A nanobody against a Streptomyces anti-sigma factor antagonist

This site posed a problem of mixed chemistry. On the target, an anti-sigma factor antagonist from Streptomyces, a stretch of beta strands and neighbouring loops placed leucine, methionine, valine and proline among arginines and acidic residues. A binder had to cover the nonpolar groups while leaving nearby charges either paired or open to water. All structures and binding effects described here were computed, and none was measured.

Target sequence: MGTHHVTFGLRHRTMGDTLLLLPRGELDAWADQELFPRIADLLDRPGDPALSGVVVDLGAVTFLDAGGLRLLVRLRNRTCLSGTELRLARTPAKVRRVLRLSRLERTFTFLDEPRSPCDKASGRGVPA

Starting nanobody sequence: EVQLVESGGGLVQAGGSLRLSCVASGITSLSYNMAWYRQPPGNERDWVATIVGDFTYYADSVKGRFTVSRDNAKNTLYLQMNSLEPEDTATYYCWDGKRKIWGQGTLVTVSS

Predicted structure:
Amino acid sequence: MGTHHVTFGLRHRTMGDTLLLLPRGELDAWADQELFPRIADLLDRPGDPALSGVVVDLGAVTFLDAGGLRLLVRLRNRTCLSGTELRLARTPAKVRRVLRLSRLERTFTFLDEPRSPCDKASGRGVPA
Amino acid sequence: EVQLVESGGGLVQAGGSLRLSCVASGITSLSYNMAWYRQPPGNERDWVATIVGDFTYYADSVKGRFTVSRDNAKNTLYLQMNSLEPEDTATYYCWDGKRKIWGQGTLVTVSS
């Protein structure tokens, strides 16, 4: 353990019944550990209106490995259980390729698809 | 009951511009998640643009040429379409992401 530079971040905005999540940088196991609890807290906040949708804007993500996949899968599973629609926006080609090679692409909804929540969700996670 | 009505479509020469409107009735405010789709003749409905609050997202094919916006006082969603090309010919539909409803569509024809 030493001093390490953080290579990821998260911005968010709640706009009515929609939560916008804007992660940035390298989404790995450290990002999963640090960001998921923060996102879960945002999802669990009582609100008026209650959340009906989450958009994850991946445009600033530069890298994603198995840890980053786990973050996305946990988010998908959490939103599916609550009936909240999750959509991915501005997914970089390299991230989309990782999703495809991991056989997870079809389990997510992208902004270019008019889909309902959870119609592809299976609950499969990346091994820890 | 909530209805979405698109207008502003028509025939335009390539390189021209059009502004589409989608007026929502039967509600007090537009949904935060609204979108435009289009259906070219004989093809499936394709995504064009989405607005989430004040964040906007575009299909690659329209990026830089189309702008989605909203006027909450008028319950109206807009699509400004510039530098139109023949492949933009389609029926354009407004979609409400919260209520999961479609408008009736407005036809845009771009001639060469």

Residues are numbered sequentially along each chain, not by an antibody scheme, and CDR1 to CDR3 are the nanobody's variable loops. Every swap was made in the binder. Each trial was built on and compared with the baseline, the best design up to that point.

Trial 1. Swapping Tyr57 to Gly in CDR2 was predicted to impair binding. The tyrosine had hydrogen-bonded to the target's Asp57 and rested against that residue, Ala89, Arg90 and Leu111. Glycine offered neither a ring nor a hydroxyl, and the variant could not be placed reliably on the target. This suggested that the side chain helped anchor the complex.

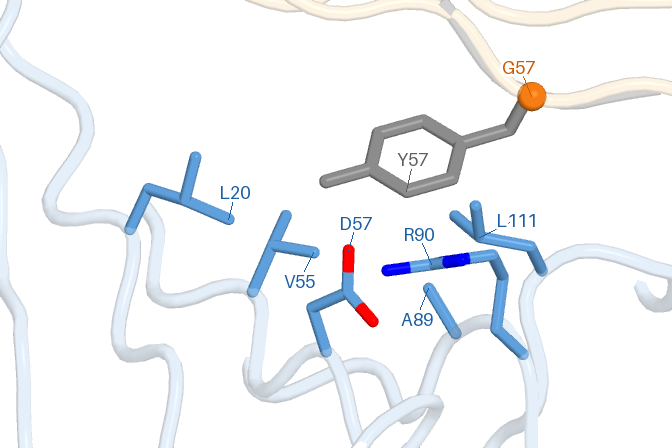
Tyr57 to Gly, overlaid on the baseline pose near target Asp57, Arg90 and Leu111, with the old side chain gray, the new one orange and target residues blue. Dashes in these pictures mark polar contacts in a single prediction; the description keeps to bonds found in a majority of the models.

Trial 2. Tyr32 to Ala, Gly53 to Ala and Trp95 to Leu were together predicted to be damaging. Tyr32 in CDR1 had covered the target's Met15 and Gly16, while Gly53 in CDR2 only grazed target Met15, and Trp95 in CDR3 target Arg87. No dependable binding arrangement emerged. Losing the tyrosine's cover was a plausible cause, though the swaps could not be separated.

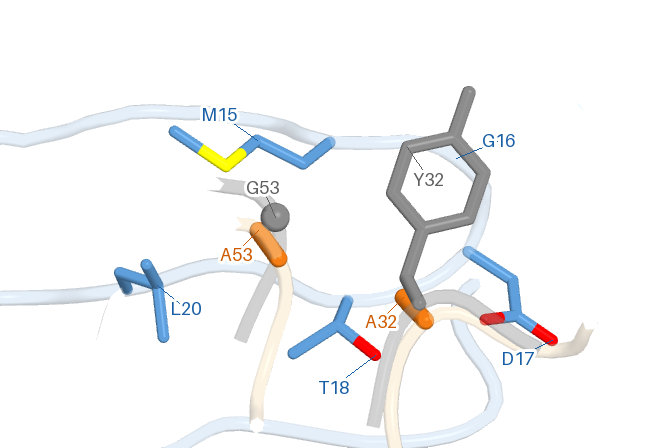
Tyr32 to Ala and Gly53 to Ala, near target Met15, Gly16 and Thr18.

Trial 3. Combining Val52 to Trp, Phe55 to Leu and Tyr57 to Ile was predicted to impair binding. In CDR2, Val52 had sat against the target's Thr18, and Phe55 against its Arg13, Met15 and Leu20. The variant's position was uncertain. All the new side chains were hydrophobic, but they had different shapes, and isoleucine could not supply the hydrogen bond of Tyr57.

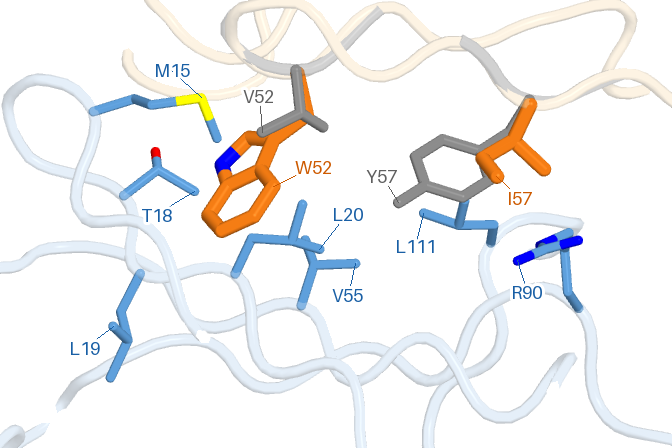
Tyr57 to Ile and Val52 to Trp, overlaid on the baseline pose near target Thr18, Leu20 and Leu111.

Trial 4. With Tyr32 to Ile, Tyr57 to Val and Lys98 to His, the prediction was for impaired binding. Lys98 in CDR3 had formed a salt bridge with the target's Asp17, which histidine, mostly uncharged at neutral pH, would replace poorly. Both tyrosine rings were gone too, so the lack of a well-defined complex could not be traced to one swap.

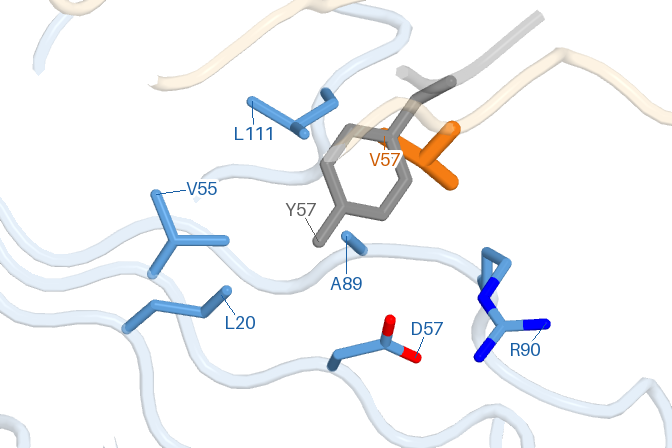
Tyr57 to Val, near target Asp57, Ala89 and Leu111.

Trial 5. Tyr57 to Trp, Trp95 to Gly and Lys98 to Tyr were jointly predicted to be damaging. Tryptophan kept position 57 aromatic, but with a larger ring and a differently placed hydrogen-bond donor. The other swaps removed a faint contact with the target's Arg87 and the charge facing its Asp17. No convincing fit was found, and the tryptophan's own effect remained unknown.

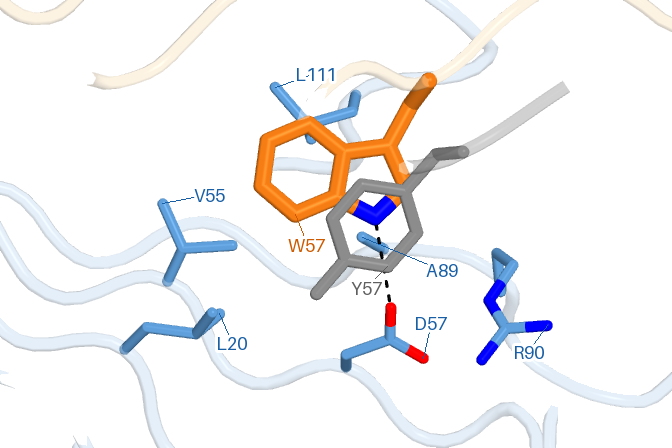
Tyr57 to Trp, near target Asp57, Arg90 and Leu111.

Trial 6. Gly53 to Leu alone was predicted to impair binding. The glycine had only brushed the target's Met15, so lost contacts hardly explained why the variant had no trustworthy placement. Leucine may have lacked room, or CDR2 may have needed a backbone conformation that glycine adopts more easily than other residues.

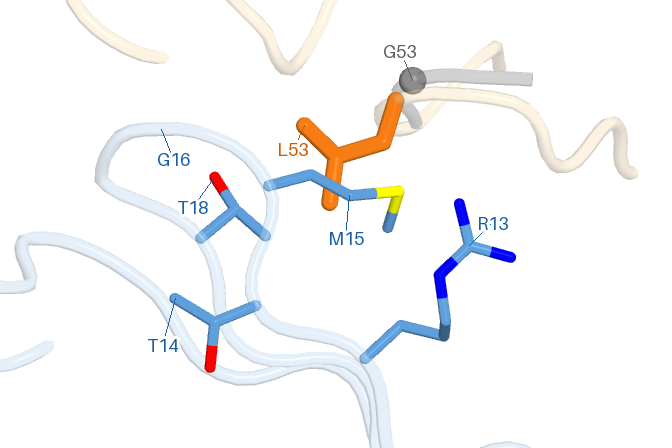
Gly53 to Leu, overlaid on the baseline pose near target Arg13, Met15 and Gly16.

Trial 7. The single swap Phe55 to Lys was predicted to be damaging. The ring had lain over the target's Met15 and Leu20 and alongside its Arg13. Lysine would bring a positive charge to a nonpolar patch bordered by another positive charge, a likely reason why the model settled on no clear complex.

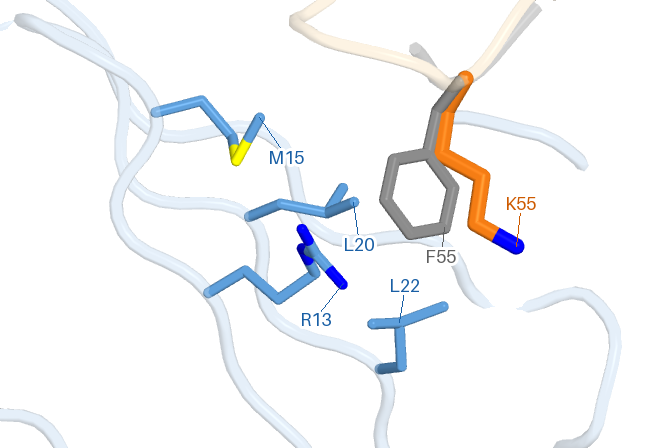
Phe55 to Lys, near target Arg13, Met15 and Leu20.

Trial 8. Asn33 to Arg, Phe55 to Lys and Lys98 to Leu were predicted, as a set, to impair binding. Asn33 in CDR1 had made only glancing contact with the target's Thr18, whereas Lys98 had paired with its Asp17. The binding mode was unresolved. Since Lys55 had been damaging alone, this result said little about the other swaps.

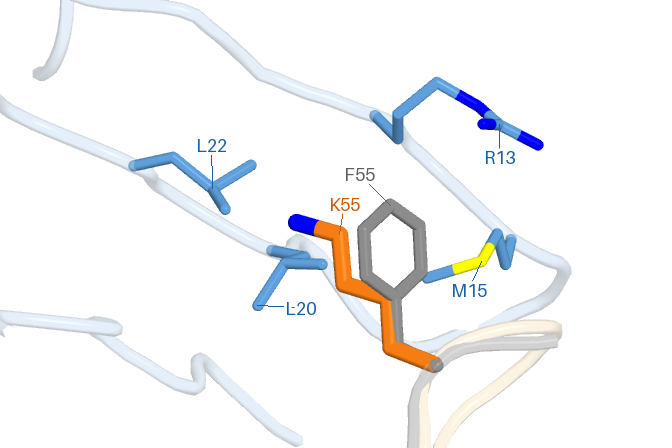
Phe55 to Lys, overlaid on the baseline pose near target Arg13, Leu20 and Leu22.

Trial 9. Pairing Thr50 to Arg with Asp54 to Leu, both in CDR2, was predicted to be damaging. Thr50 had rested on the target's Leu111, and Asp54 had formed a salt bridge with its Arg13. The variant put a charge at the nonpolar contact and a nonpolar group at the charged one. Either mismatch could explain its uncertain placement.

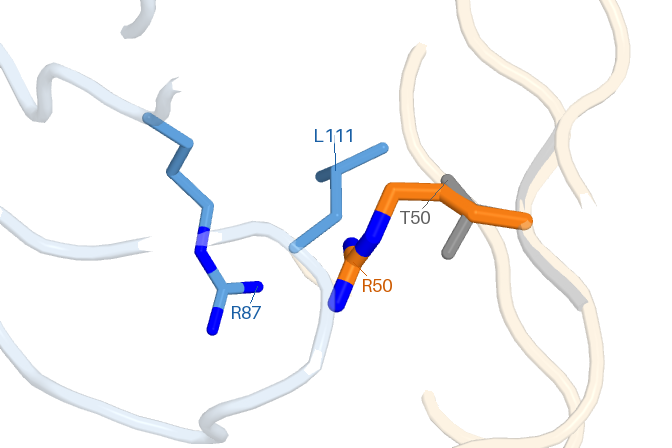
Thr50 to Arg, overlaid on the baseline pose near target Arg87 and Leu111.

Trial 10. Asn33 to Gln, Phe55 to Ile and Trp95 to Glu were together predicted to improve binding. Gln33 lightly touched the target's Val55 and Arg87, where the shorter asparagine had grazed its Thr18. Ile55 stayed hydrophobic but kept only slight contact with target Arg13 and Leu20. Glu95, like the tryptophan, just reached target Arg87, with no salt bridge. These sparse contacts did not explain the gain. All three swaps entered the baseline.

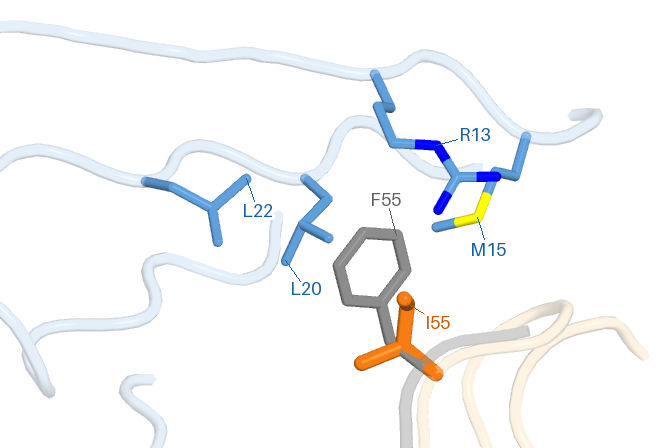
Phe55 to Ile, near target Arg13, Met15 and Leu20.

Trial 11. Thr50 to Arg with Asp96 to Tyr was predicted to impair binding severely. Arginine again replaced the small side chain against the target's Leu111, and no reliable complex formed in the model. Asp96 in CDR3 had no consistent target contact, but might have supported its own loop. Arg50 was suspect, although it was never tested alone.

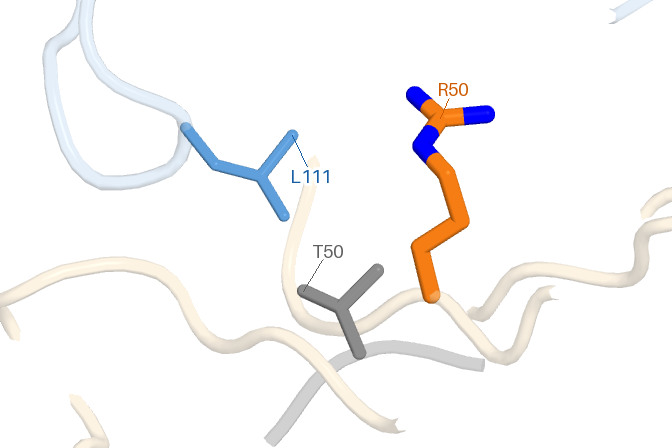
Thr50 to Arg, beside target Leu111.

Trial 12. On its own, Asp54 to Met was predicted to be highly damaging. Neutral methionine could not preserve the salt bridge to the target's Arg13, and the nanobody no longer had a well-defined position. With nothing else changed, this was the clearest evidence that the site favored a negative charge here.

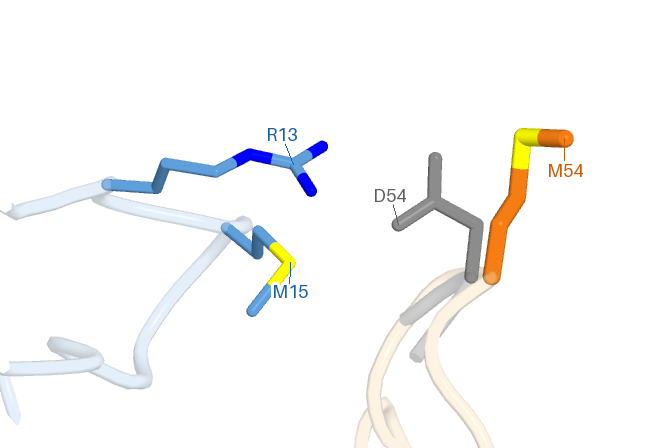
Asp54 to Met, overlaid on the baseline pose near target Arg13 and Met15.

Trial 13. For Tyr57 to Leu with Glu95 to Asp, a large impairment of binding was predicted. Leucine lacked the hydroxyl that bonded to the target's Asp57, as well as the flat ring, while aspartate shortened a side chain that had scarcely reached target Arg87. The variant could not be positioned with confidence. Given trial 1, losing the tyrosine seemed the likelier cause.

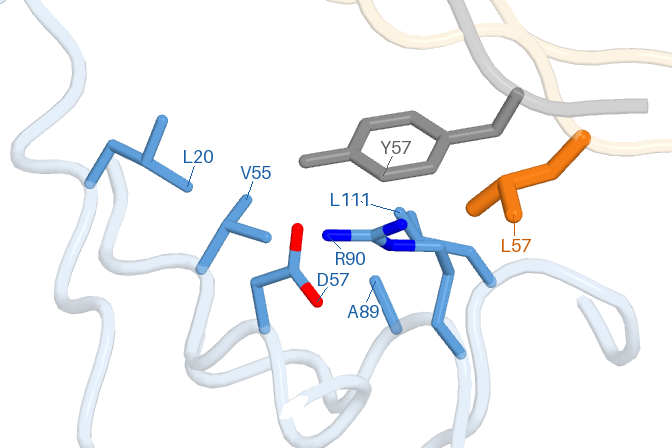
Tyr57 to Leu, near target Asp57, Ala89 and Arg90.

Trial 14. Val52 to Tyr and Asp54 to Ala were jointly predicted to be very damaging. In this baseline Val52 lay against the target's Met15, where a tyrosine might have been crowded. Alanine removed the charge paired with target Arg13. Judging from trial 12, that loss could have sufficed to leave the complex poorly defined, as it was here.

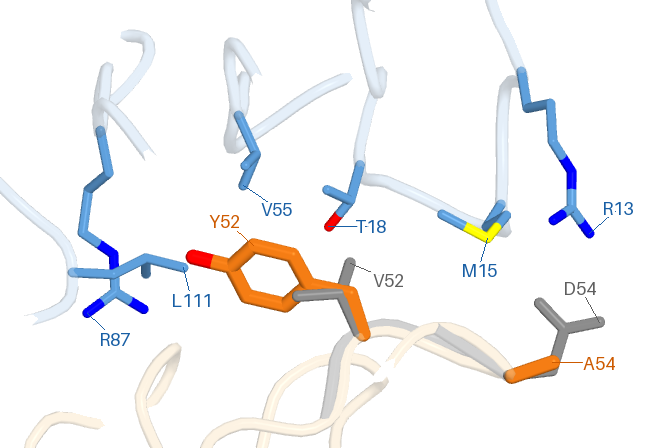
Val52 to Tyr and Asp54 to Ala, overlaid on the baseline pose near target Arg13, Met15 and Thr18.

Trial 15. Ile55 to Phe and Glu95 to Trp were together predicted to be advantageous. Phe55 regained close contact with the target's Arg13, Met15 and Leu20, and Trp95 now lay against its Arg87 and Pro114. Broad rings suit such partners, since they can stack on both arginine and proline. Elsewhere, binder Tyr37, Val52 and Trp102 gained contact with target Asp112, Val55 and Pro114 respectively, while binder Trp47 left target Leu111.

Both swaps were kept. The new baseline differed from the start only by Asn33 to Gln, yet was predicted to bind better. That isolated the glutamine as beneficial, although its light contacts did not show why.

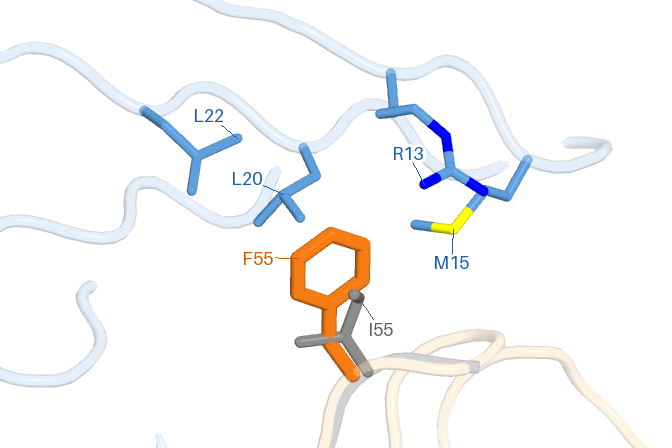
Ile55 to Phe, near target Arg13, Met15 and Leu20.

Trial 16. Gly97 to Phe in CDR3 was predicted to improve binding. Glycine had merely skimmed the target's Glu85, whereas the new ring settled against its Arg87 and Pro114. Binder Trp95 gave up target Arg87, gaining contact with target Arg115 and a hydrogen bond to the backbone of target Pro114. Binder Trp47 returned to target Leu111. The phenylalanine apparently filled unused space and let its neighbour engage the target's loop more fully. It joined the baseline.

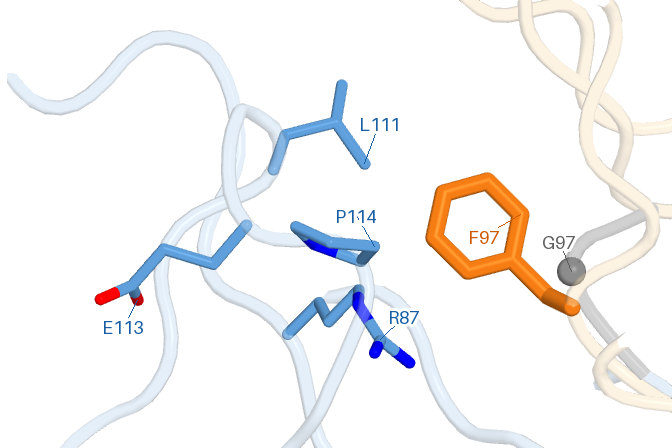
Gly97 to Phe, near target Arg87, Leu111 and Pro114.

Trial 17. Tyr32 to Lys, Gly53 to Asp and Phe97 to Leu were collectively predicted to impair binding greatly. Charges replaced the binder residues beside the target's Met15, and leucine replaced the ring against its Arg87 and Pro114. No credible arrangement was obtained. Burying charge beside methionine or losing the flat ring could each have contributed.

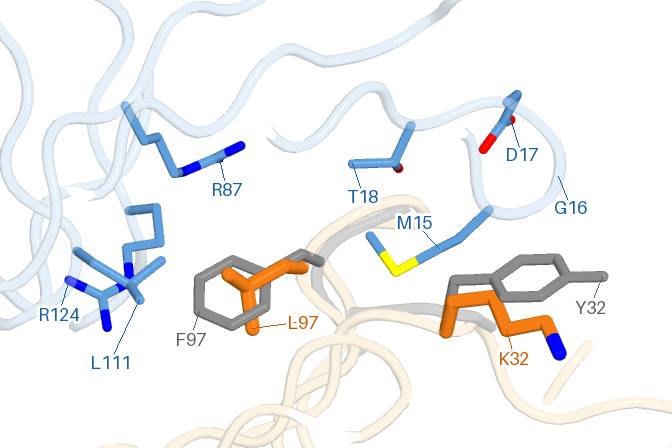
Phe97 to Leu and Tyr32 to Lys, near target Met15, Gly16 and Arg87.

Trial 18. Phe55 to Lys with Tyr57 to Arg was predicted to be severely damaging. The rings had lain beside the target's Arg13 and Leu20, and its Arg90 and Leu111, respectively. Although arginine could in principle pair with target Asp57, both swaps brought positive charge close to target arginines. Repulsion and lost packing may explain why the binding mode was indeterminate.

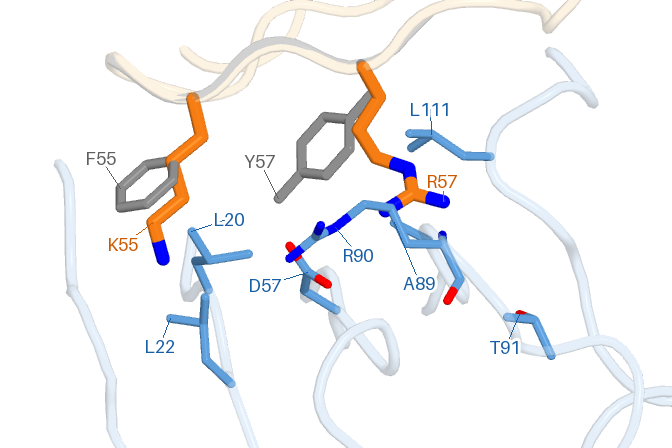
Tyr57 to Arg and Phe55 to Lys, overlaid on the baseline pose near target Leu20, Asp57 and Arg90.

Trial 19. Tyr57 to Glu, Phe97 to Ile and Lys98 to Pro were together predicted to impair binding heavily. Glutamate would face the like charge of the target's Asp57, and isoleucine lacked the ring that had met its Arg87 and Pro114. Proline erased the lysine's salt bridge to target Asp17 and its contact with target Ser52. The model found no secure fit, and the blame could not be divided.

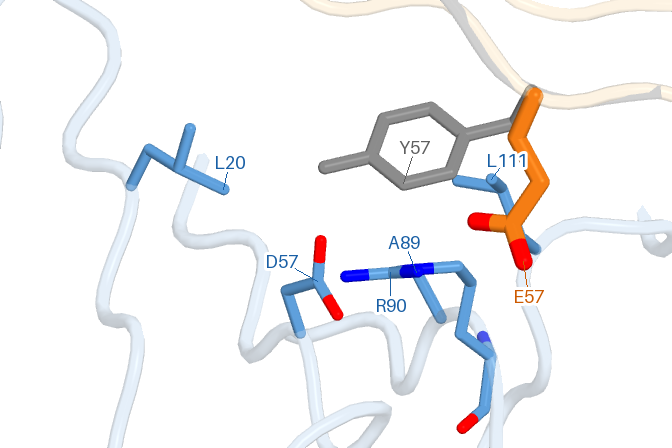
Tyr57 to Glu, overlaid on the baseline pose near target Asp57, Arg90 and Leu111.

The best design was the one from trial 16, which differed from the start by Asn33 to Gln and Gly97 to Phe. It was predicted to bind far better than the starting nanobody, with a confidently modelled interface.

Final nanobody sequence: EVQLVESGGGLVQAGGSLRLSCVASGITSLSYQMAWYRQPPGNERDWVATIVGDFTYYADSVKGRFTVSRDNAKNTLYLQMNSLEPEDTATYYCWDFKRKIWGQGTLVTVSS

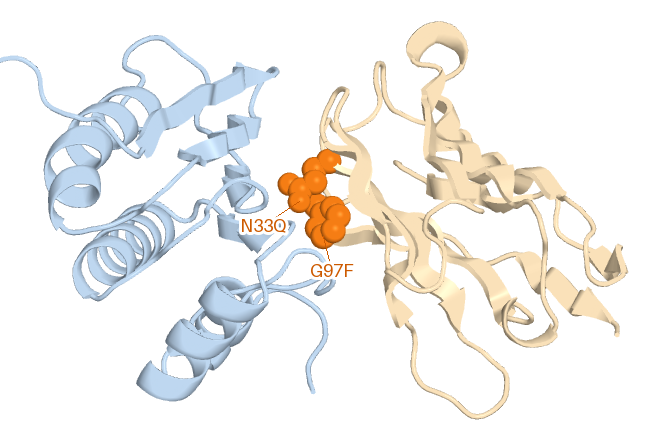
The whole final complex, with the target pale blue, the binder pale orange and side chains that differ from the start as orange spheres.

For this target, the predictions favored aromatic rings over the mixed nonpolar and arginine surfaces. Binder Tyr57 covered target Ala89, Arg90 and Leu111 while hydrogen-bonding to target Asp57, and every variant lacking it fared worse. Binder Phe55 met target Arg13 and Leu20, though isoleucine was tolerated there in one combination. Binder Trp95 and Phe97, joined by framework Tyr37 and Trp102, gathered around target Pro114, with Phe97 also meeting target Arg87. Binder Tyr32 covered target Met15 and Gly16, and binder Trp47 and Thr50 rested on target Leu111.

The favored designs also matched charges. An acid at binder position 54, facing target Arg13, had the most direct support. Binder Lys98 paired with target Asp17, and binder Lys100 with target Glu85 and Asp119, but neither was tested alone. Glutamine was preferred to asparagine at binder position 33, and glycine to leucine at 53.

The predictions argued against removing Tyr57, neutralizing Asp54, putting lysine at binder position 55 or adding bulk at 53. Large side chains at binder positions 50 and 52 also appeared only in poorer designs, though always alongside other swaps.